Design review of a minibinder against an Actinoplanes HxlR family regulator

The target was an HxlR family transcriptional regulator from Actinoplanes.

Target sequence: MAVTTKELCSVRRDVLGHVGGKWSSLVLILLETGPRRYSEIHRSSQINQRMLTLSLHQLERDGLVARSAGNTDYELTEAGRSLVEVIKSLISWTDRHYDHIVVSRDRHATATSNASAMSAGRDNSAM

Starting binder sequence: SAEAYRTQAEAFVRVVGRDRLRRIYREEGGREAVRRAFERIADFLSGSPDPEAIDRVVDEAIKLL

Predicted structure:
């Protein structure tokens, strides 16, 4: 089946959304140790029901999560398990660089605030 | 429940690594250092855990170390 360029971009954005999405990534990680019922995922994750239902639907649509026989448990597919490893790598990277990012953000905010204060002062002196 | 918080704590320990969390606990400020490590990851992974849920997950994670 031929896949259009627009469809490939949409798939890529959706998968990146699962990696960066706080609910989808947690759901995937919780399923790493085995199949779980909806109620178990809800209790363990504390995601509100509307967002959990949407997240599971999207993960199922993309073939990252599947239902077991009898439609009772959610479990990772092979692709889902592979994506969990990517998510773990991203979290590990973020944790290693956390302090650097926070310092960089603080320095950037200070520089931006000082520039704005100086400009505002000069503009307000005209009469 | 305690079982639900243990499940989330097990995920947290798997993501960070047991040996790294042990070092954080011993060398960076005990329980509070582990709490800070969880908060960094919870903001990435979790919905909006209330403070009591965070404390329960952290307590369960320390038991796994």

However plausible, the structures and binding effects described here were computed, and none was measured.

F44Y probably made no difference to predicted binding. In the binder's third helix, Phe44 had rested against the target's Leu90 and Ile91. Tyrosine kept only Ile91, while binder Val15 picked up the target's Lys88. The added hydroxyl seemed tolerable but unhelpful on this nonpolar patch, and the starting design remained the parent sequence.

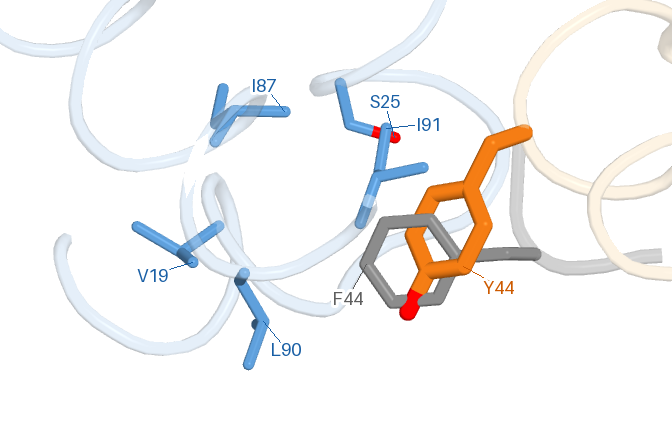
F44Y near the target's Leu90 and Ile91, with the old side chain gray, the new one orange and target residues blue. Throughout, dashed lines are the polar contacts of just the one model drawn; the text follows the consensus of the predictions, so the two can differ.

With S1Q and V15W together, predicted binding suffered. Binder Ser1 had only grazed the target's Arg43, whereas Val15, in the first helix, lay against the target's Ile29 and Ile91. The mutant could not be placed reliably. Tryptophan may have been too bulky for a valine site, though neither substitution was tested alone.

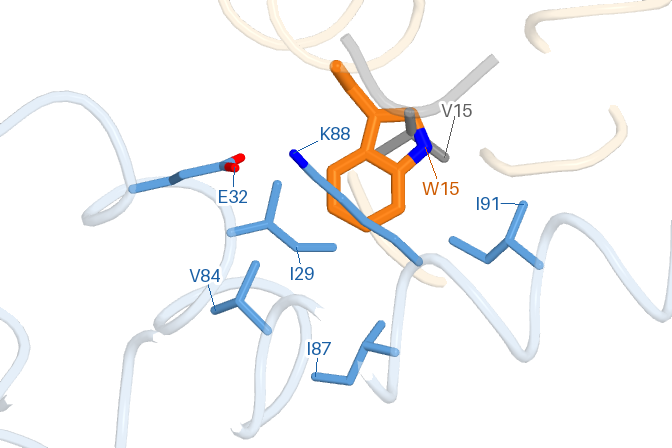
V15W with the target's Ile29, Lys88 and Ile91.

The modelled outcome of Q8H with R14Q was a loss of engagement. In the first helix, Gln8 had brushed the target's Ser44 and Ser45, while Arg14 had formed a salt bridge with target Glu32 and a hydrogen bond to the Ile29 backbone. Neutral glutamine could not supply that charge pairing, but the mutant's position was too uncertain to confirm a cause.

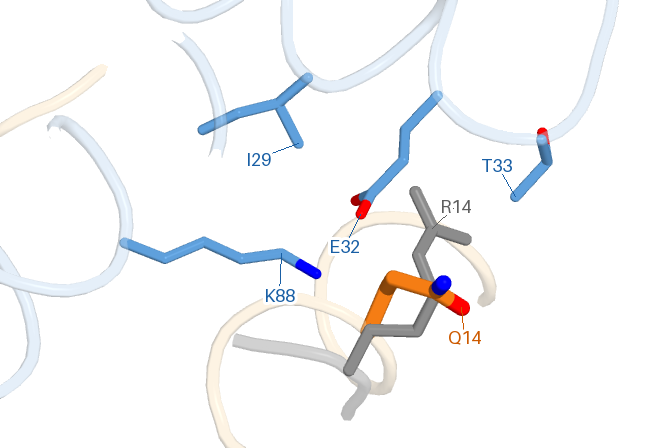
R14Q with the target's Ile29, Glu32, Thr33 and Lys88.

T7I with L45V was predicted to improve binding. In the first helix, Thr7 had touched the target's Ser44, and isoleucine reached target Arg36 as well. In the third helix, Leu45 had leaned on the target's Ser25 and Ile29, whereas valine made only light contacts nearby. Binder Glu10 gained a salt bridge to target Arg36 and binder Ala4 met target Ser44, although Arg14 lost its hydrogen bond to the target backbone and Glu3 approached the like charge of target Glu40. A more nonpolar position 7 and a smaller position 45 may both have helped seat the binder. This mutant became the parent sequence.

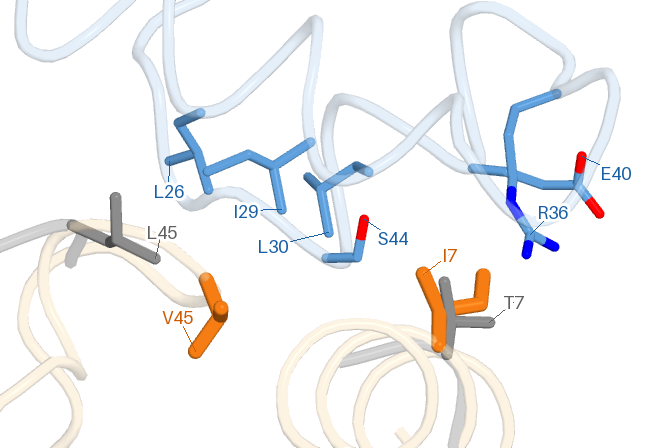
L45V and T7I with the target's Leu26, Ile29, Arg36 and Ser44, the old binder laid onto the new pose.

On the matter of F44W, computed binding suffered. Binder Phe44 had contacted the target's Ile91, and tryptophan extended to Ser25, Ile29 and Ile87 too. The wider contact did not explain the loss, though the larger ring may have fitted awkwardly.

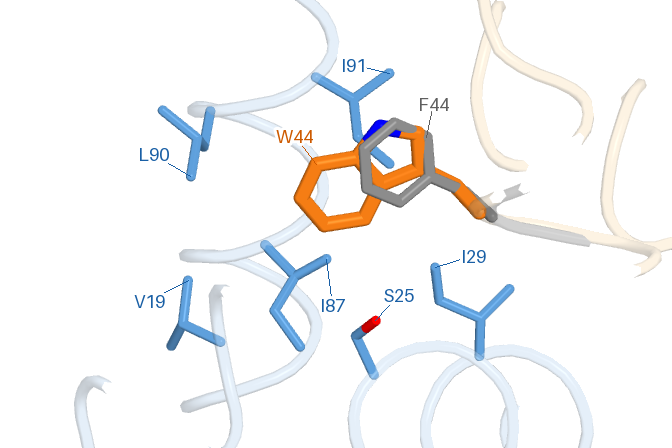
F44W with the target's Ser25, Ile29, Ile87 and Ile91.

For A11G with I41L, the predicted result was weaker engagement, with no dependable placement. Ala11, in the first helix, had lightly touched the target's Ile29 and Leu30, and Ile41, in the third, had met target Ile91. Glycine tends to destabilize helices and leucine branches differently from isoleucine, so either could have disturbed the fit.

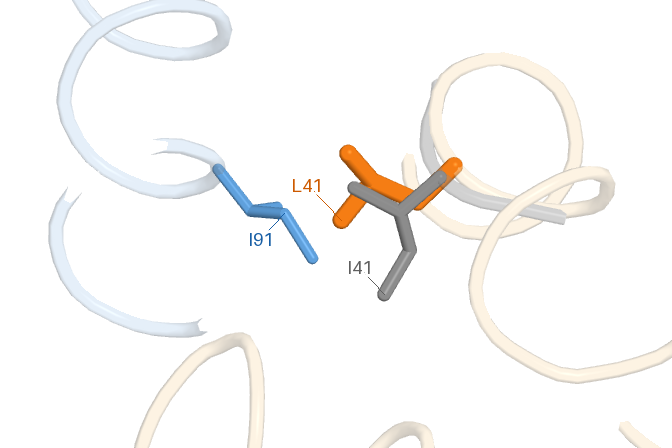
I41L beside the target's Ile91.

A4Y was expected to impair binding. Early in the first helix, Ala4 had sat against the target's Arg43 and Ser44. Tyrosine kept both and added a hydrogen bond to Arg43, while binder Gly47 gained a backbone hydrogen bond with target Ser45. These gains left the decline unexplained, although the site may prefer a small residue.

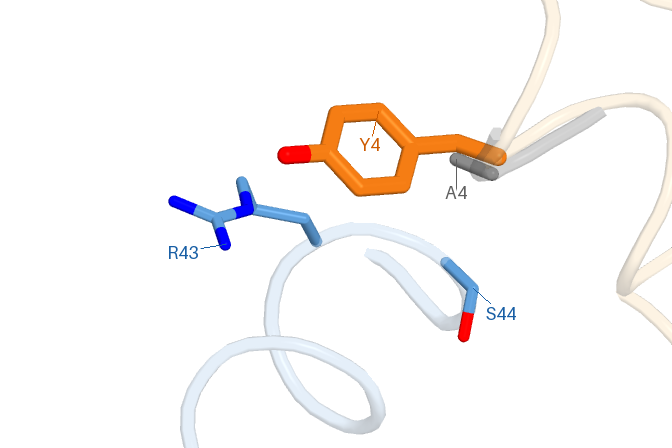
A4Y with the target's Arg43 and Ser44.

With R40Y and S48N, predicted binding suffered badly, and the mutant had no clear position on the target. Arg40, in the third helix, had paired with the target's Asp95 and lain against Tyr98, while loop residue Ser48 had only skimmed target Lys22 and Gln46. Losing the charge pair seemed the likelier cause, but it was not isolated.

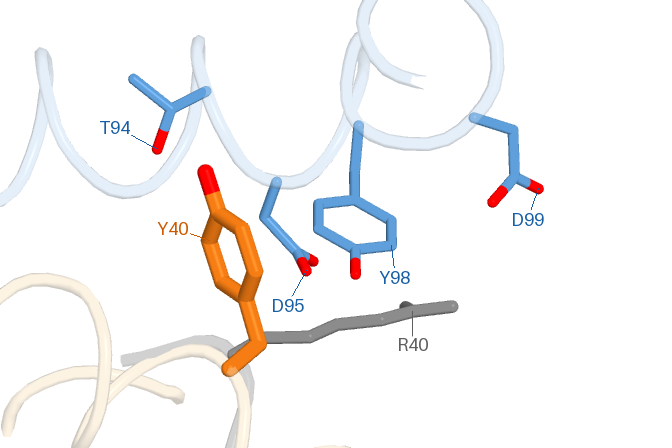
R40Y near the target's Asp95 and Tyr98, the mutant laid onto the earlier design's pose.

The computed outcome of Q8L for engagement of the target was an improvement. Binder Gln8 had touched the target's Ser44 and hydrogen bonded to its backbone, whereas leucine settled against target Leu30. The binder shifted, bringing its Ala11 onto Leu30 and its Phe12 onto target Ile29, and its Ala4 traded packing against Ser44 for a backbone hydrogen bond. A continuous nonpolar face on the first helix apparently suited this patch better than the polar contact had. The mutant became the parent sequence.

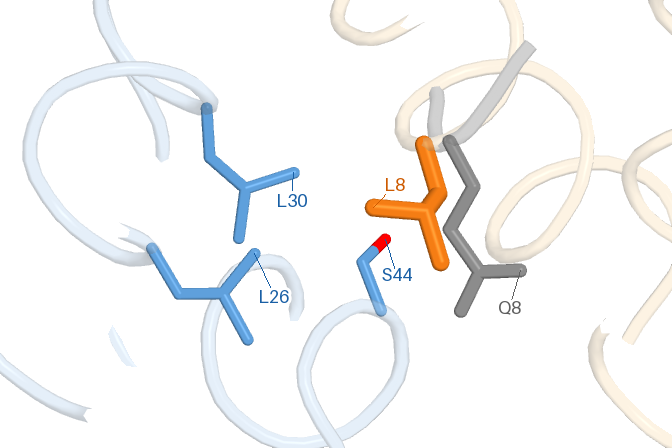
Q8L with the target's Leu26, Leu30 and Ser44.

R36E with V45L was predicted to impair binding severely. Binder position 36, in the third helix, had no lasting target contact with either charge. Val45 had by now settled against the target's Ser25 and Leu26, and leucine added Ile29 and Ile91. However, binder Leu8 and Ala11 lost target Leu30, and Glu10 lost its salt bridge. The longer side chain may have levered the first helix away, though the charge reversal could also have contributed.

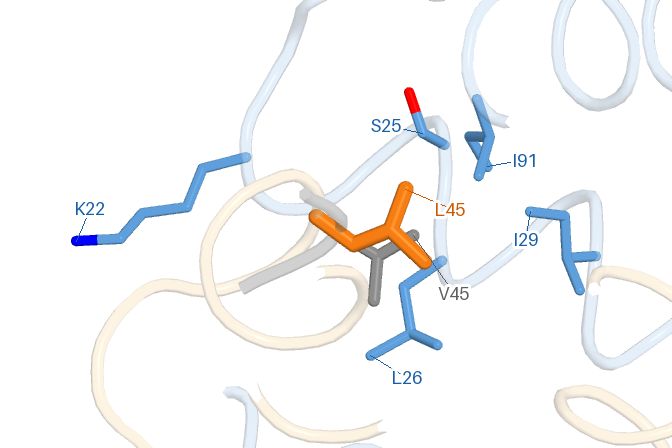
V45L with the target's Ser25, Leu26, Ile29 and Ile91.

As for F12Q with F44Y, modelled binding fell sharply. Binder Phe12 had covered the target's Ile29, but glutamine found no stable partner. Tyr44 kept the target's Leu90 and Ile91, lost Thr94 and hydrogen bonded to the Val19 backbone. Binder Leu8 and Glu10 also lost their partners. Because F44Y alone had been neutral, albeit in an earlier parent sequence, removing the nonpolar ring at position 12 was the stronger suspect.

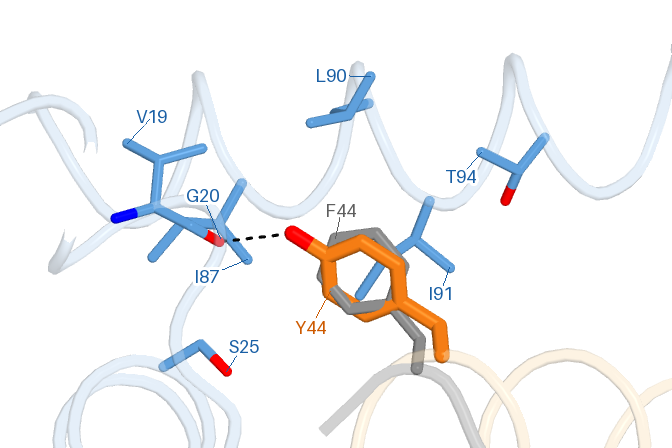
F44Y with the target's Val19, Leu90, Ile91 and Thr94.

The predicted outcome of A4E with E10K was a loss of engagement. Glu4 kept alanine's contacts with the target's Arg43 and Ser44 without forming a salt bridge. Lys10 gave up the pairing with target Arg36 and merely grazed Thr33. Binder Arg40 gained target Tyr98, while Phe44 lost target Thr94. A positive charge near the target's arginine may have been unfavorable, as may extra bulk at position 4.

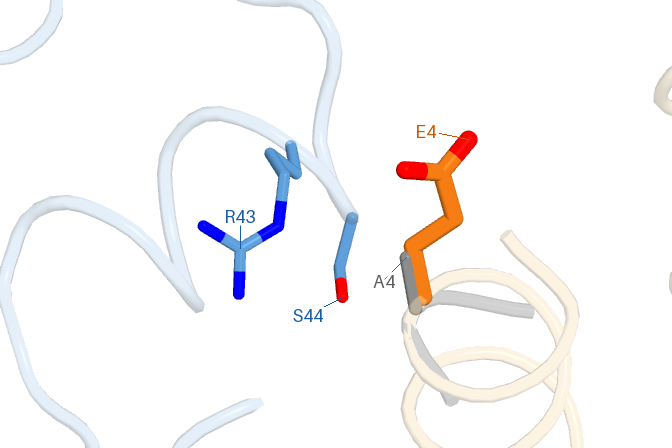
A4E with the target's Arg43 and Ser44.

E10D was expected to impair binding. The shorter aspartate no longer paired with the target's Arg36 and only brushed Thr33. Although binder Arg40 gained target Tyr98, Ala4 lost its hydrogen bond to target Ser44, and Leu8 and Ala11 lost target Leu30. Aspartate is a poor helix former, so a less well seated first helix may have mattered more than the salt bridge.

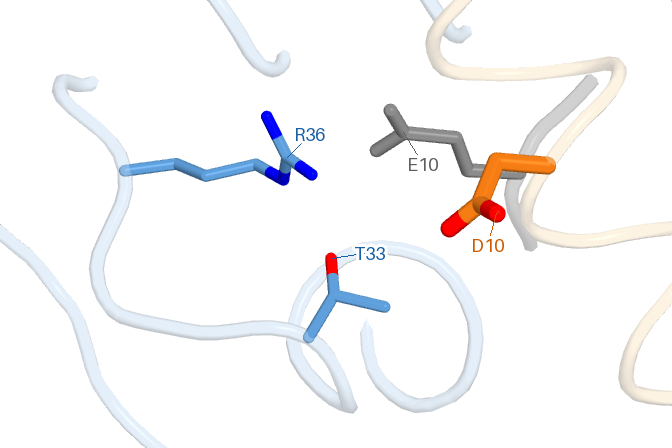
E10D with the target's Thr33 and Arg36.

With S46L and A53D, computed binding suffered heavily, and no placement was trustworthy. Ser46, in the third helix, and Ala53, in the fourth, had only skirted the target's Lys22 and Gln46, respectively. Such light contacts did not explain so large a loss, and the added bulk or charge may have disturbed the binder's own fold.

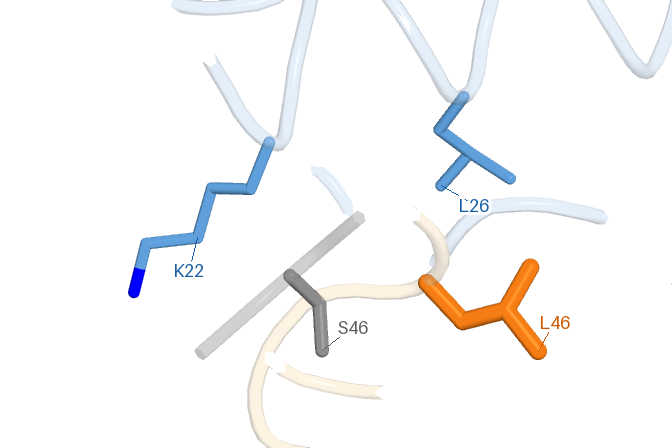
S46L near the target's Lys22 and Leu26.

For I7V with V45F, the modelled outcome was a large loss of engagement. Val7 kept the target's Ser44 but no longer reached its Arg36. Phe45 kept target Leu26 and exchanged Ser25 for Ile29, while binder Leu8 and Phe12 lost target Leu30 and Ile29. As with leucine, a larger residue at position 45 may have crowded out the first helix, though the shortened position 7 could have shared responsibility.

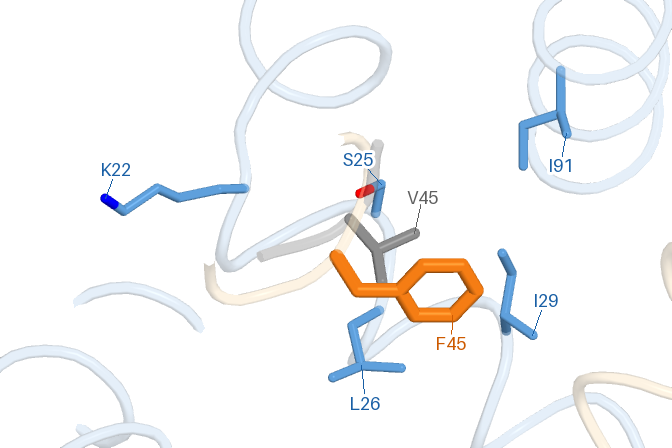
V45F with the target's Ser25, Leu26 and Ile29.

I7Q was predicted to impair binding severely. Binder Ile7 had lain against the target's Arg36 and Ser44, and the glutamine mutant could not be positioned with any certainty. This lone substitution suggested that the site wanted a nonpolar side chain despite its polar neighbors, perhaps because arginine also offers a hydrocarbon stem to rest on.

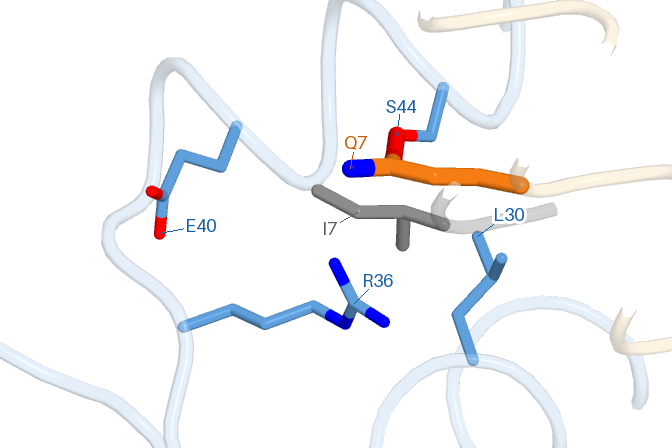
I7Q with the target's Leu30, Arg36, Glu40 and Ser44.

On the matter of E10A with R14K, predicted binding improved. Ala10 gave up the salt bridge to the target's Arg36 and only lightly touched Thr33, so that bridge was dispensable in this combination. Lys14 kept arginine's contacts with target Glu32 and Thr33 and added a backbone hydrogen bond with target Lys88. That bond or alanine's preference for helices may have helped, but their effects were not separated. Both substitutions were kept.

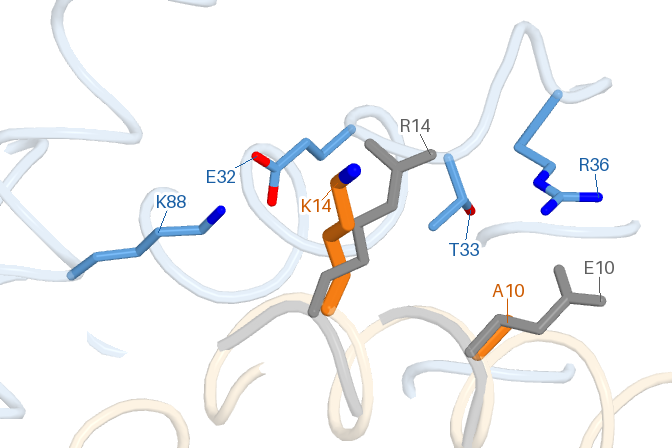
R14K and E10A with the target's Glu32, Thr33, Arg36 and Lys88.

This mutant was the best design overall, carrying T7I, Q8L, E10A, R14K and L45V. It was predicted to bind far better than the starting design, with a confidently modelled interface.

Final binder sequence: SAEAYRILAAAFVKVVGRDRLRRIYREEGGREAVRRAFERIADFVSGSPDPEAIDRVVDEAIKLL

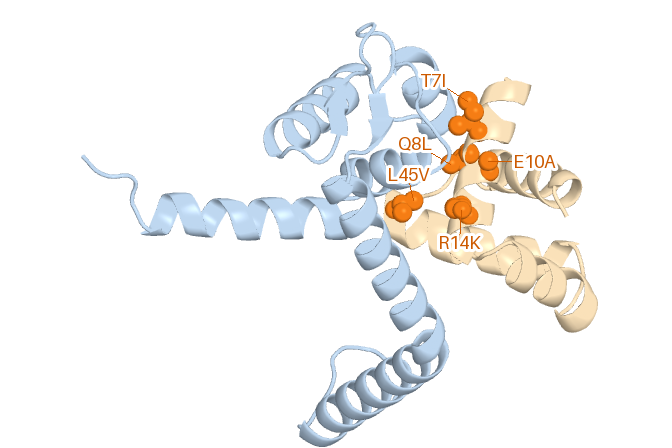
The final complex, with the target pale blue, the binder pale orange and side chains that differ from the start as orange spheres.

The predictions favored a largely nonpolar interface carried by the binder's first and third helices. In the first, Ile7 lay against the target's Arg36, Glu40 and Ser44, Leu8 and Ala11 covered target Leu30, and Phe12 and Val15 covered target Ile29. In the third, Ile41 met target Ile91, Phe44 spanned target Leu90, Ile91 and Thr94, and a compact Val45 fitted against target Ser25 and Leu26. Around this core, the models favored small Ala4 by target Arg43 and Ser44, Ala10 together with Lys14 near target Glu32 and Thr33, and a positive Arg40 opposite target Asp95.

Single substitutions argued against glutamine at binder positions 7 and 8, tyrosine at 4, aspartate at 10 and tryptophan at 44. Paired ones cautioned, less firmly, against bulk at 15 and 45, a polar residue at 12 and removing the charge at 14 or 40. Overall, the predictions favored side chains that kept the first helix seated on the target's Ile29 and Leu30 over larger ones that merely added contacts.